Side-chain changes in a minibinder for a Cutibacterium lantipeptide synthetase

The binder covers a surface of the Cutibacterium lantipeptide synthetase where several loops lie beside a helix. The loops offer aromatic and aliphatic side chains, a glutamate, a histidine and exposed backbone, while the helix presents arginine, methionine and tryptophan. The 92-residue binder meets this surface with its strands and adjoining loops. All structures and outcomes here are predicted by computation, and none is measured.

Target sequence: MTSELAKGIRASATPARADRLFPSDPYLFGHPGSEFGLMHGAAGIMAALAVTGYGVDANHVTWMKDRLATRPTLLPGLANGIEGIALGLSLCGQNDMAASLLHQSGILTITTNGSTDLTLGTGMAGRACALQSLSQRLSSKSLAHAAYTLWEQLAVAVRNTDVALPNGLFSGWEGIGLSLLASPLPDRHDLARHSLRLALATTTIVDGALFSGEGQIRWPYLGRGPAACGPLAARLDDDQTAKAVAQTCRCPLTESSGLHNGRAGLLLVLRQLVGDQDDAVRRHLMRLSWSMDRREEGTLLLGDHGLRFSSDLATGSAGALLALSRDPWRNMTRMLGICDDTCHGPLVTV

Starting binder sequence: MEIVDLSQPEISKKVAELLKKAYDLSLNPPENLSQHSKDVVESNGKKYFIYTRINKSEEGVVTTITVFDEKYKSSSSLVAKIKDGKMEIQYF

Each design makes its changes to the incumbent, the best binder so far, and is compared with it. The starting binder is the first incumbent.

1. Q: What does M1W do at the binder's N-terminus? A: The design underperforms the incumbent by a wide margin in silico. Binder Met1 rests against target Tyr27, and with tryptophan there the complex has no reliable predicted arrangement. A flexible methionine may fit where a broad, rigid ring cannot. Met1 stays.

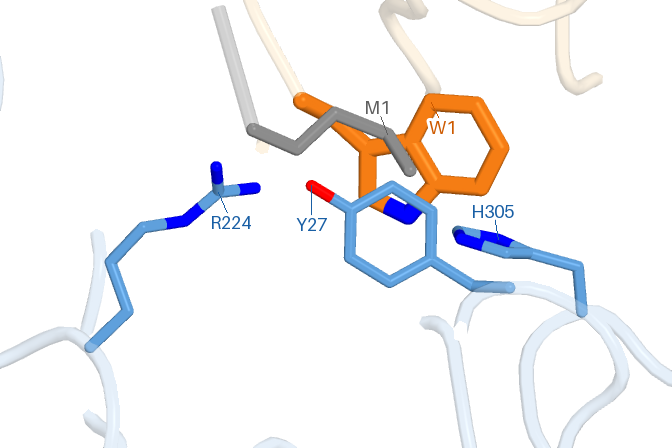
M1W beside target Tyr27, Arg224 and His305, with the old side chain gray, the new one orange and the target's residues blue. Here and below, any dashes link polar atoms that lie close in one sampled model; the text goes by what most predictions agree on, which may be fewer bonds.

2. Q: How do Q90N and Y91F fare together in strand 5? A: In silico, the pair greatly underperforms and is dropped. Binder Gln90 only grazes the target, while Tyr91 lies against target Gln216 and forms a backbone-to-backbone hydrogen bond with Arg218. The variant cannot be placed with confidence. Phenylalanine could make the same backbone bond, so the missing hydroxyl or the shorter amide may matter, but the contacts do not show why.

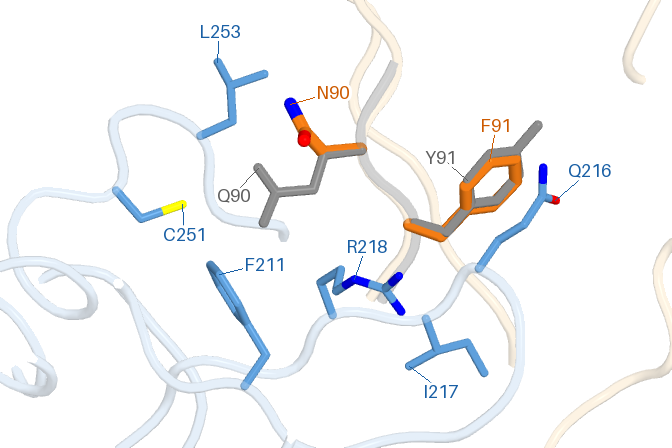
Q90N and Y91F laid onto the earlier design's pose, near target Phe211, Gln216, Arg218 and Leu253.

3. Q: What follows from E58V, in the loop after strand 2? A: It underperforms heavily in silico, and Glu58 is retained. This binder glutamate leans on target Met286. Valine might seem a natural partner for methionine, yet no dependable binding geometry emerges. The lost negative charge or the effect of a branched side chain on the loop could be responsible.

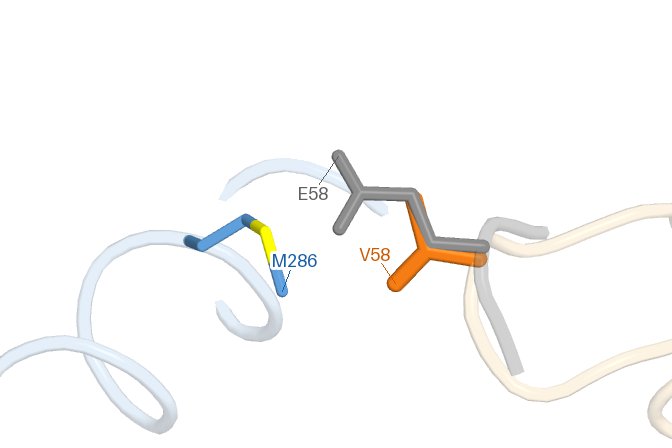
E58V laid onto the earlier design's pose, beside target Met286.

4. Q: How does S57D, at the end of strand 2, compare? A: It outperforms the incumbent by a wide margin in silico. Binder Ser57 touches target Trp290. Aspartate keeps that contact, reaches Met286 and forms a salt bridge with Arg287. Binder Asn55 and Val62 also settle against the tryptophan, although Ile3 slips away from target Ile217. A negative charge probably helps anchor this end of the binder to the arginine-bearing helix. S57D is carried forward.

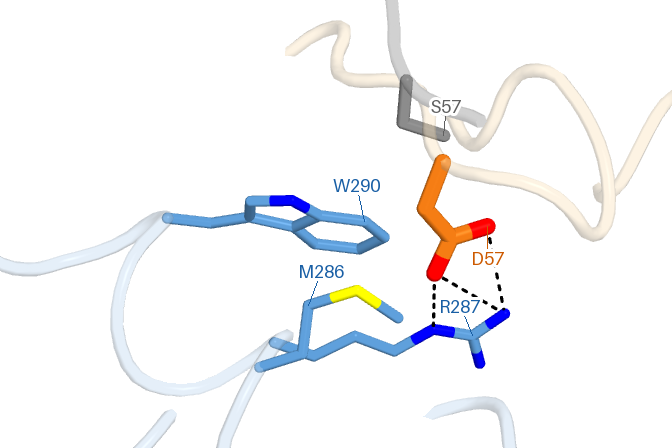
S57D with target Met286, Arg287 and Trp290.

5. Q: What happens with N55K in strand 2 and F92W at the C-terminus? A: The design falls far short of the incumbent in silico, and neither change is kept. Binder Asn55 sits against target Trp290, and Phe92 nestles among target Trp219, Pro220, Tyr221, Leu253, Thr254 and Glu255. The variant's placement is uncertain. Tryptophan may crowd that pocket, or lysine may be unwelcome near the helix's arginines.

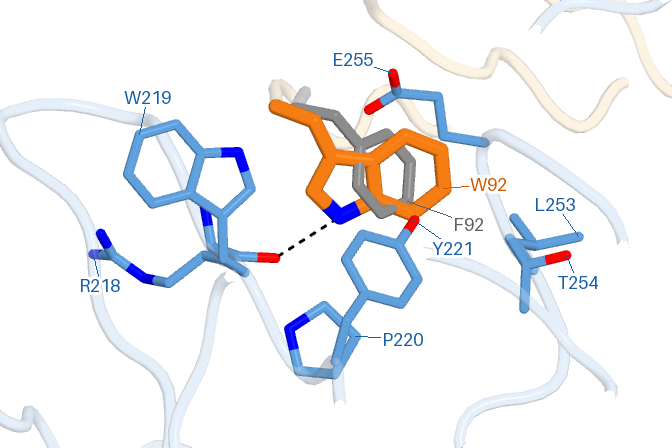
F92W among target Trp219, Pro220, Tyr221, Leu253, Thr254 and Glu255.

6. Q: What comes of I3R, near the N-terminus, with F68I in strand 3? A: This design outperforms in silico and becomes the incumbent. Binder Arg3 lies against target Ile217, which Ile3 only brushes. Binder Phe68 contacts target His305 and Leu307, whereas the smaller Ile68 scarcely reaches the leucine, and binder Tyr72 now meets it. Arginine's longer reach or the repacking around the leucine may help, but the two changes cannot be judged separately.

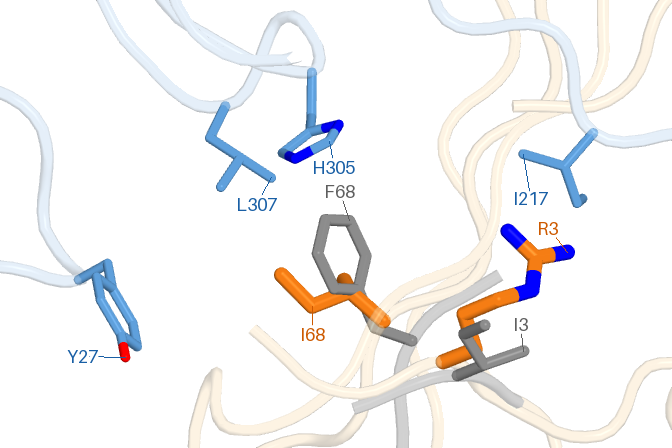
I3R and F68I with target Tyr27, Ile217, His305 and Leu307.

7. Q: Where do I68N and F92Y leave the design? A: It underperforms severely in silico, so the incumbent stands. Binder Ile68 lightly touches target Leu307, and Phe92 occupies the pocket around target Trp219 and Tyr221. With both changed, no trustworthy complex is predicted. Each puts a polar group in place of a nonpolar surface, and either could be costly to bury without a hydrogen-bond partner.

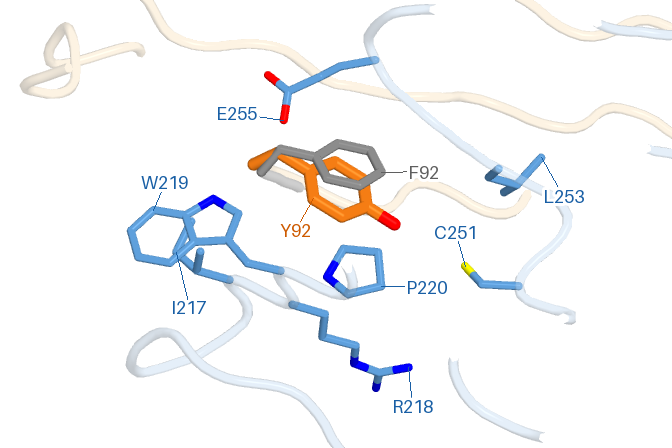
F92Y laid onto the earlier design's pose, near target Arg218, Trp219, Pro220, Leu253 and Glu255.

8. Q: What is the effect of Y72L, in the loop between strands 3 and 4? A: The design is about level with the incumbent in silico. Binder Tyr72 contacts target Leu307, while leucine contacts target Pro26 instead. One nonpolar contact appears to make up for the other, and Tyr72 stays.

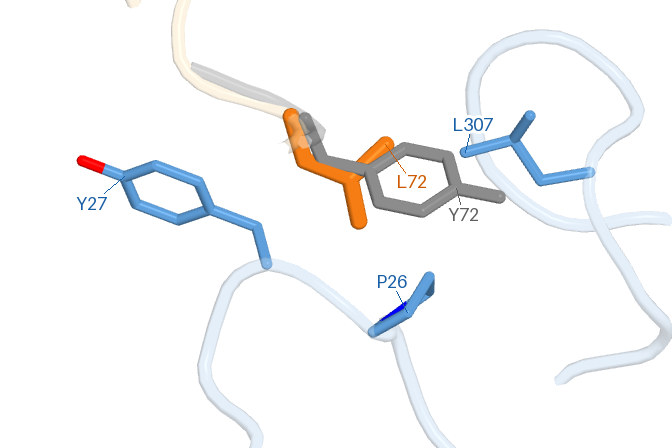
Y72L with target Pro26, Tyr27 and Leu307.

9. Q: How does the binder respond to Y51F in strand 2 and S77E in strand 4? A: It greatly underperforms in silico, and both changes are set aside. Either ring at binder position 51 rests on target Leu307. Binder Ser77 hydrogen-bonds to target Glu255, whereas Glu77 brings its own negative charge close to that acid. Repulsion is the likelier cause, despite a new hydrogen bond to target His305, though Y51F may contribute.

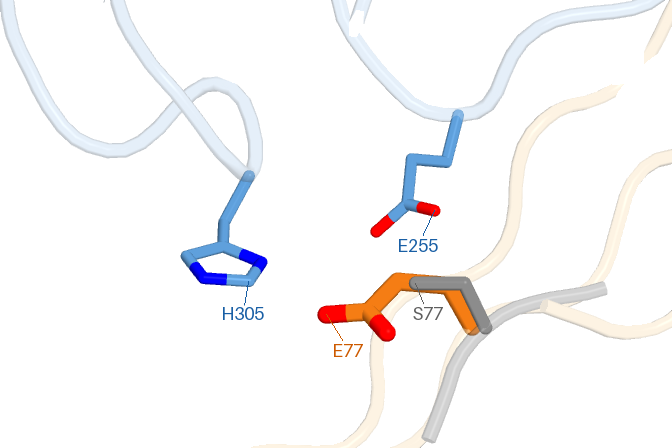
S77E beside target Glu255 and His305.

10. Q: What do D57N and E59K do at the end of strand 2 and in the following loop? A: Together they underperform by a large margin in silico and are not kept. Binder Asp57 forms a salt bridge with target Arg287, and Glu59 pairs with both Arg283 and Arg287. The variant has no convincing docked position. Removing both acids and adding a positive charge plausibly turns attraction to these arginines into repulsion.

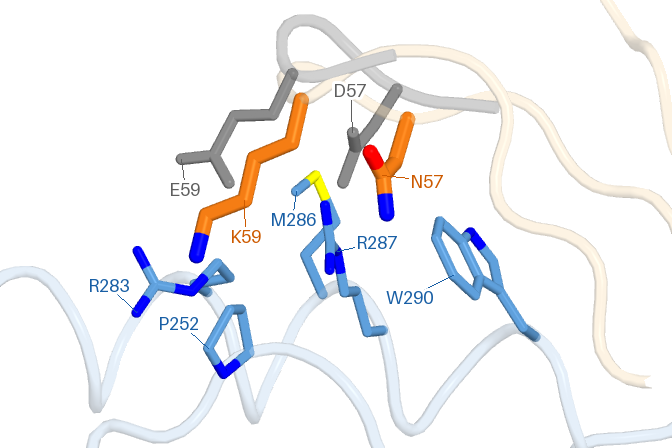
D57N and E59K laid onto the earlier design's pose, near target Arg283, Met286, Arg287 and Trp290.

11. Q: What about D57N alone? A: It underperforms in silico, though less severely than the pair. Binder Asn57 still touches target Trp290 but loses Met286 and the salt bridge to Arg287. Binder Asn55 and Val62 also leave the tryptophan, and Glu58 loses a salt bridge to target Arg282. Because asparagine is nearly the size of aspartate, charge seems to be what counts. Asp57 stays.

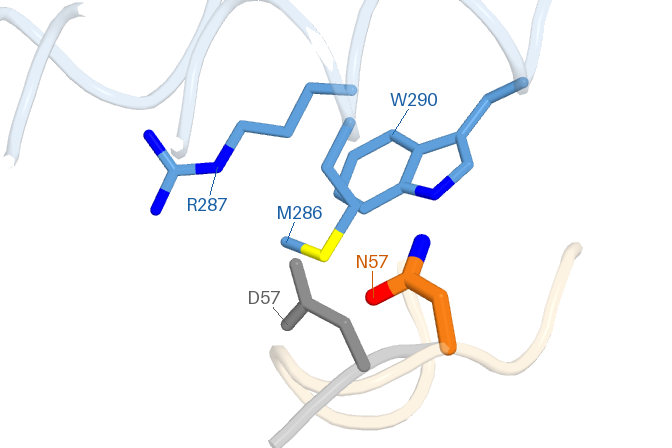
D57N with target Met286, Arg287 and Trp290.

12. Q: How does R3G fare alongside R53E in strand 2? A: The design underperforms heavily in silico, so both arginines remain. Glycine gives up binder Arg3's contact with target Ile217. Binder Arg53 donates a hydrogen bond to the backbone of target Glu255, which glutamate cannot do, and Glu53 merely skims target Ser291, His305 and Gly306. Binder Glu59 also loses its bridge to target Arg283, while Ser77 gains a hydrogen bond to target His305. The charge reversal, a floppier N-terminus or both may explain the drop.

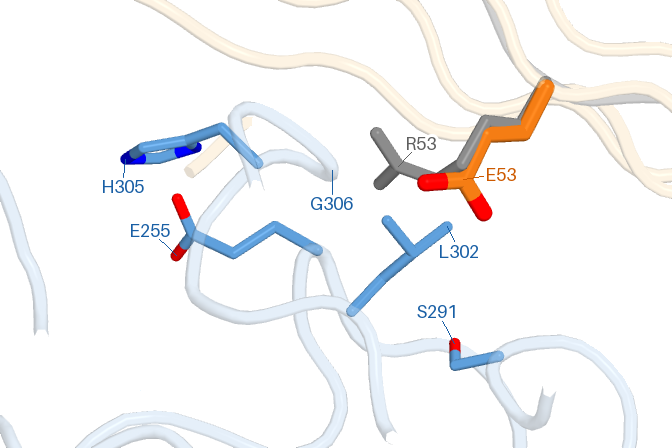
R53E with target Glu255, Ser291, Leu302, His305 and Gly306.

13. Q: What results from T66H in strand 3 and K81Q in strand 4? A: The pair outperforms the incumbent in silico, and both are carried forward. Binder His66 keeps threonine's contact with target His305, adds one with Glu255 and hydrogen-bonds to that glutamate's backbone. Binder Arg53 switches from that backbone to target Trp290's. Like lysine, binder Gln81 lies on target Leu253, but it also hydrogen-bonds to Arg287. Binder Met1 gains contact with target His305, and Ile68 with target Leu307. Histidine's reach and the removal of a positive charge near arginine could each help.

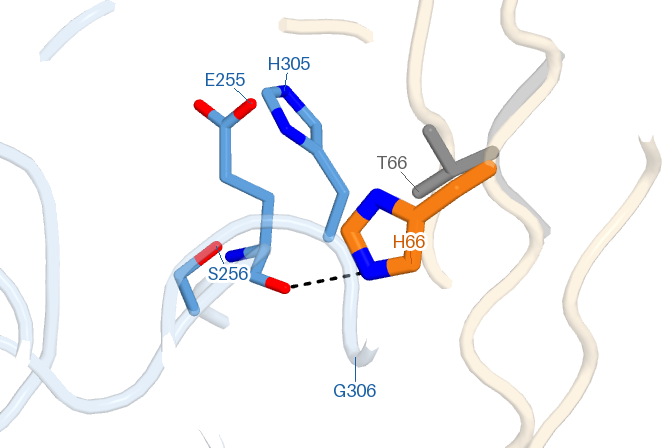
T66H with target Glu255, Ser256, His305 and Gly306.

14. Q: How does R3K compare? A: In silico, it roughly matches the incumbent, which keeps Arg3. Lysine only grazes target Ile217, where arginine makes fuller contact, but binder Tyr91 now meets that isoleucine. Binder Ser75 loses its packing against target His305. These small shifts appear to balance.

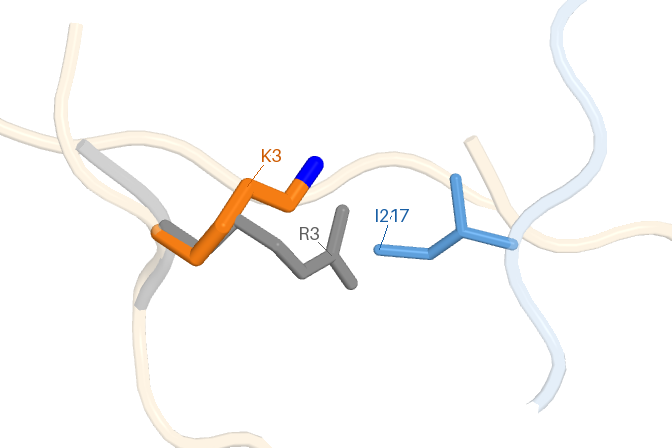
R3K beside target Ile217.

15. Q: What happens with K56W in strand 2 and E59Q in the next loop? A: The result is essentially a tie in silico, and the incumbent stays. Binder position 56 hardly reaches target Trp290 as either lysine or tryptophan. Binder Gln59 remains against target Arg283 but lacks glutamate's salt bridges to Arg283 and Arg287. Binder Tyr72 gains a hydrogen bond to target Asp25 and contacts with target Pro26 and Tyr27, while binder Ile68 leaves target Leu307. The bridges may be dispensable here, or the gains may offset their loss.

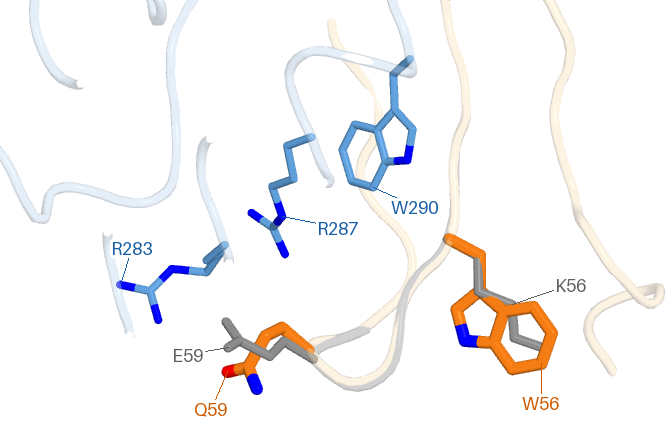
K56W and E59Q with target Arg283, Arg287 and Trp290.

16. Q: What is the effect of I68S with F92V? A: The design underperforms in silico and is not adopted. Binder Ile68 contacts target His305 and Leu307, whereas serine just brushes target Tyr27. Binder Val92 only skirts the pocket that phenylalanine fills. Binder His66 trades its packing and backbone bond at target Glu255 for hydrogen bonds to that side chain and His305. Binder Met1 leaves target His305, and Tyr72 meets target Tyr27. Lost nonpolar contact at either changed position probably outweighs the gains.

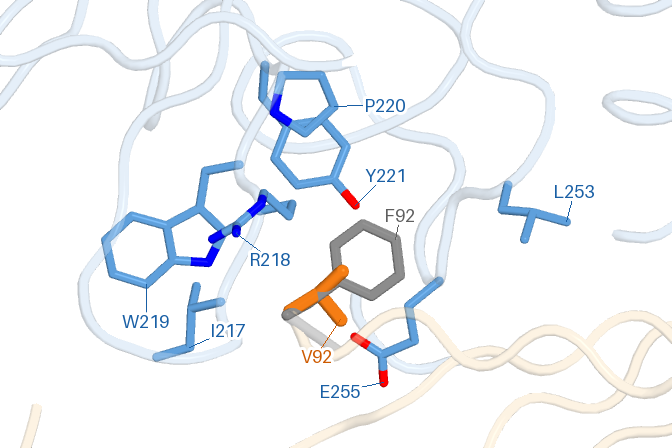
F92V among target Ile217, Arg218, Trp219, Pro220, Tyr221 and Glu255.

The best overall is design 13, which carries I3R, S57D, T66H, F68I and K81Q. It far outperforms the starting binder in silico, and its interface is predicted with confidence.

Final binder sequence: MERVDLSQPEISKKVAELLKKAYDLSLNPPENLSQHSKDVVESNGKKYFIYTRINKDEEGVVTTIHVIDEKYKSSSSLVAQIKDGKMEIQYF

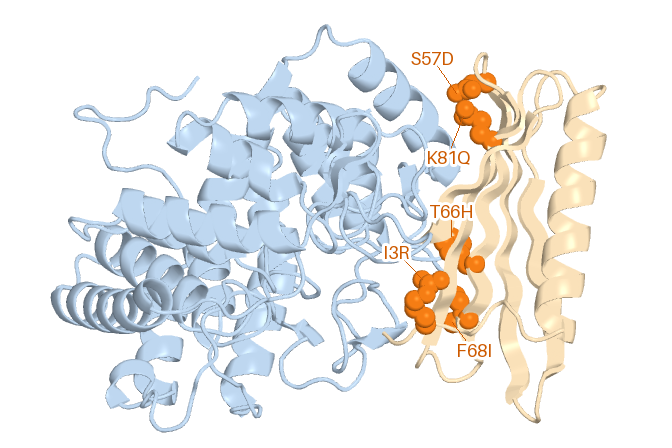
The whole final complex, with the target pale blue, the binder pale orange and the side chains that differ from the start as orange spheres.

What does this target want from a binder? At the helix, the predictions favor aspartate at binder position 57, paired with target Arg287, over serine or asparagine. This is the clearest preference, since single changes isolate it. They also favor Glu58 over valine, and the best design sets binder Asn55 and Val62 against target Trp290. Position 59 appears to accept glutamine as well as glutamate, while lysine looks harmful.

In the middle of the site, the predictions favor hydrogen-bonding side chains that are not acidic: binder His66 and Ser77 for target Glu255, Arg53 for the backbone of target Trp290, and Gln81 for target Arg287. Nonpolar contact comes from binder Met1 on target Tyr27, Tyr51 and Ile68 on target Leu307, and Phe92 in the pocket by target Trp219. Beside that pocket, binder Tyr91 pairs its backbone with target Arg218. Binder position 3 tolerates lysine, and position 72 tolerates leucine.

The predictions argue against tryptophan at binder position 1. Less certainly, because these changes come in pairs, they also disfavor acids at 53 and 77, small polar residues at 68, Q90N with Y91F, and larger, smaller or more polar replacements for Phe92.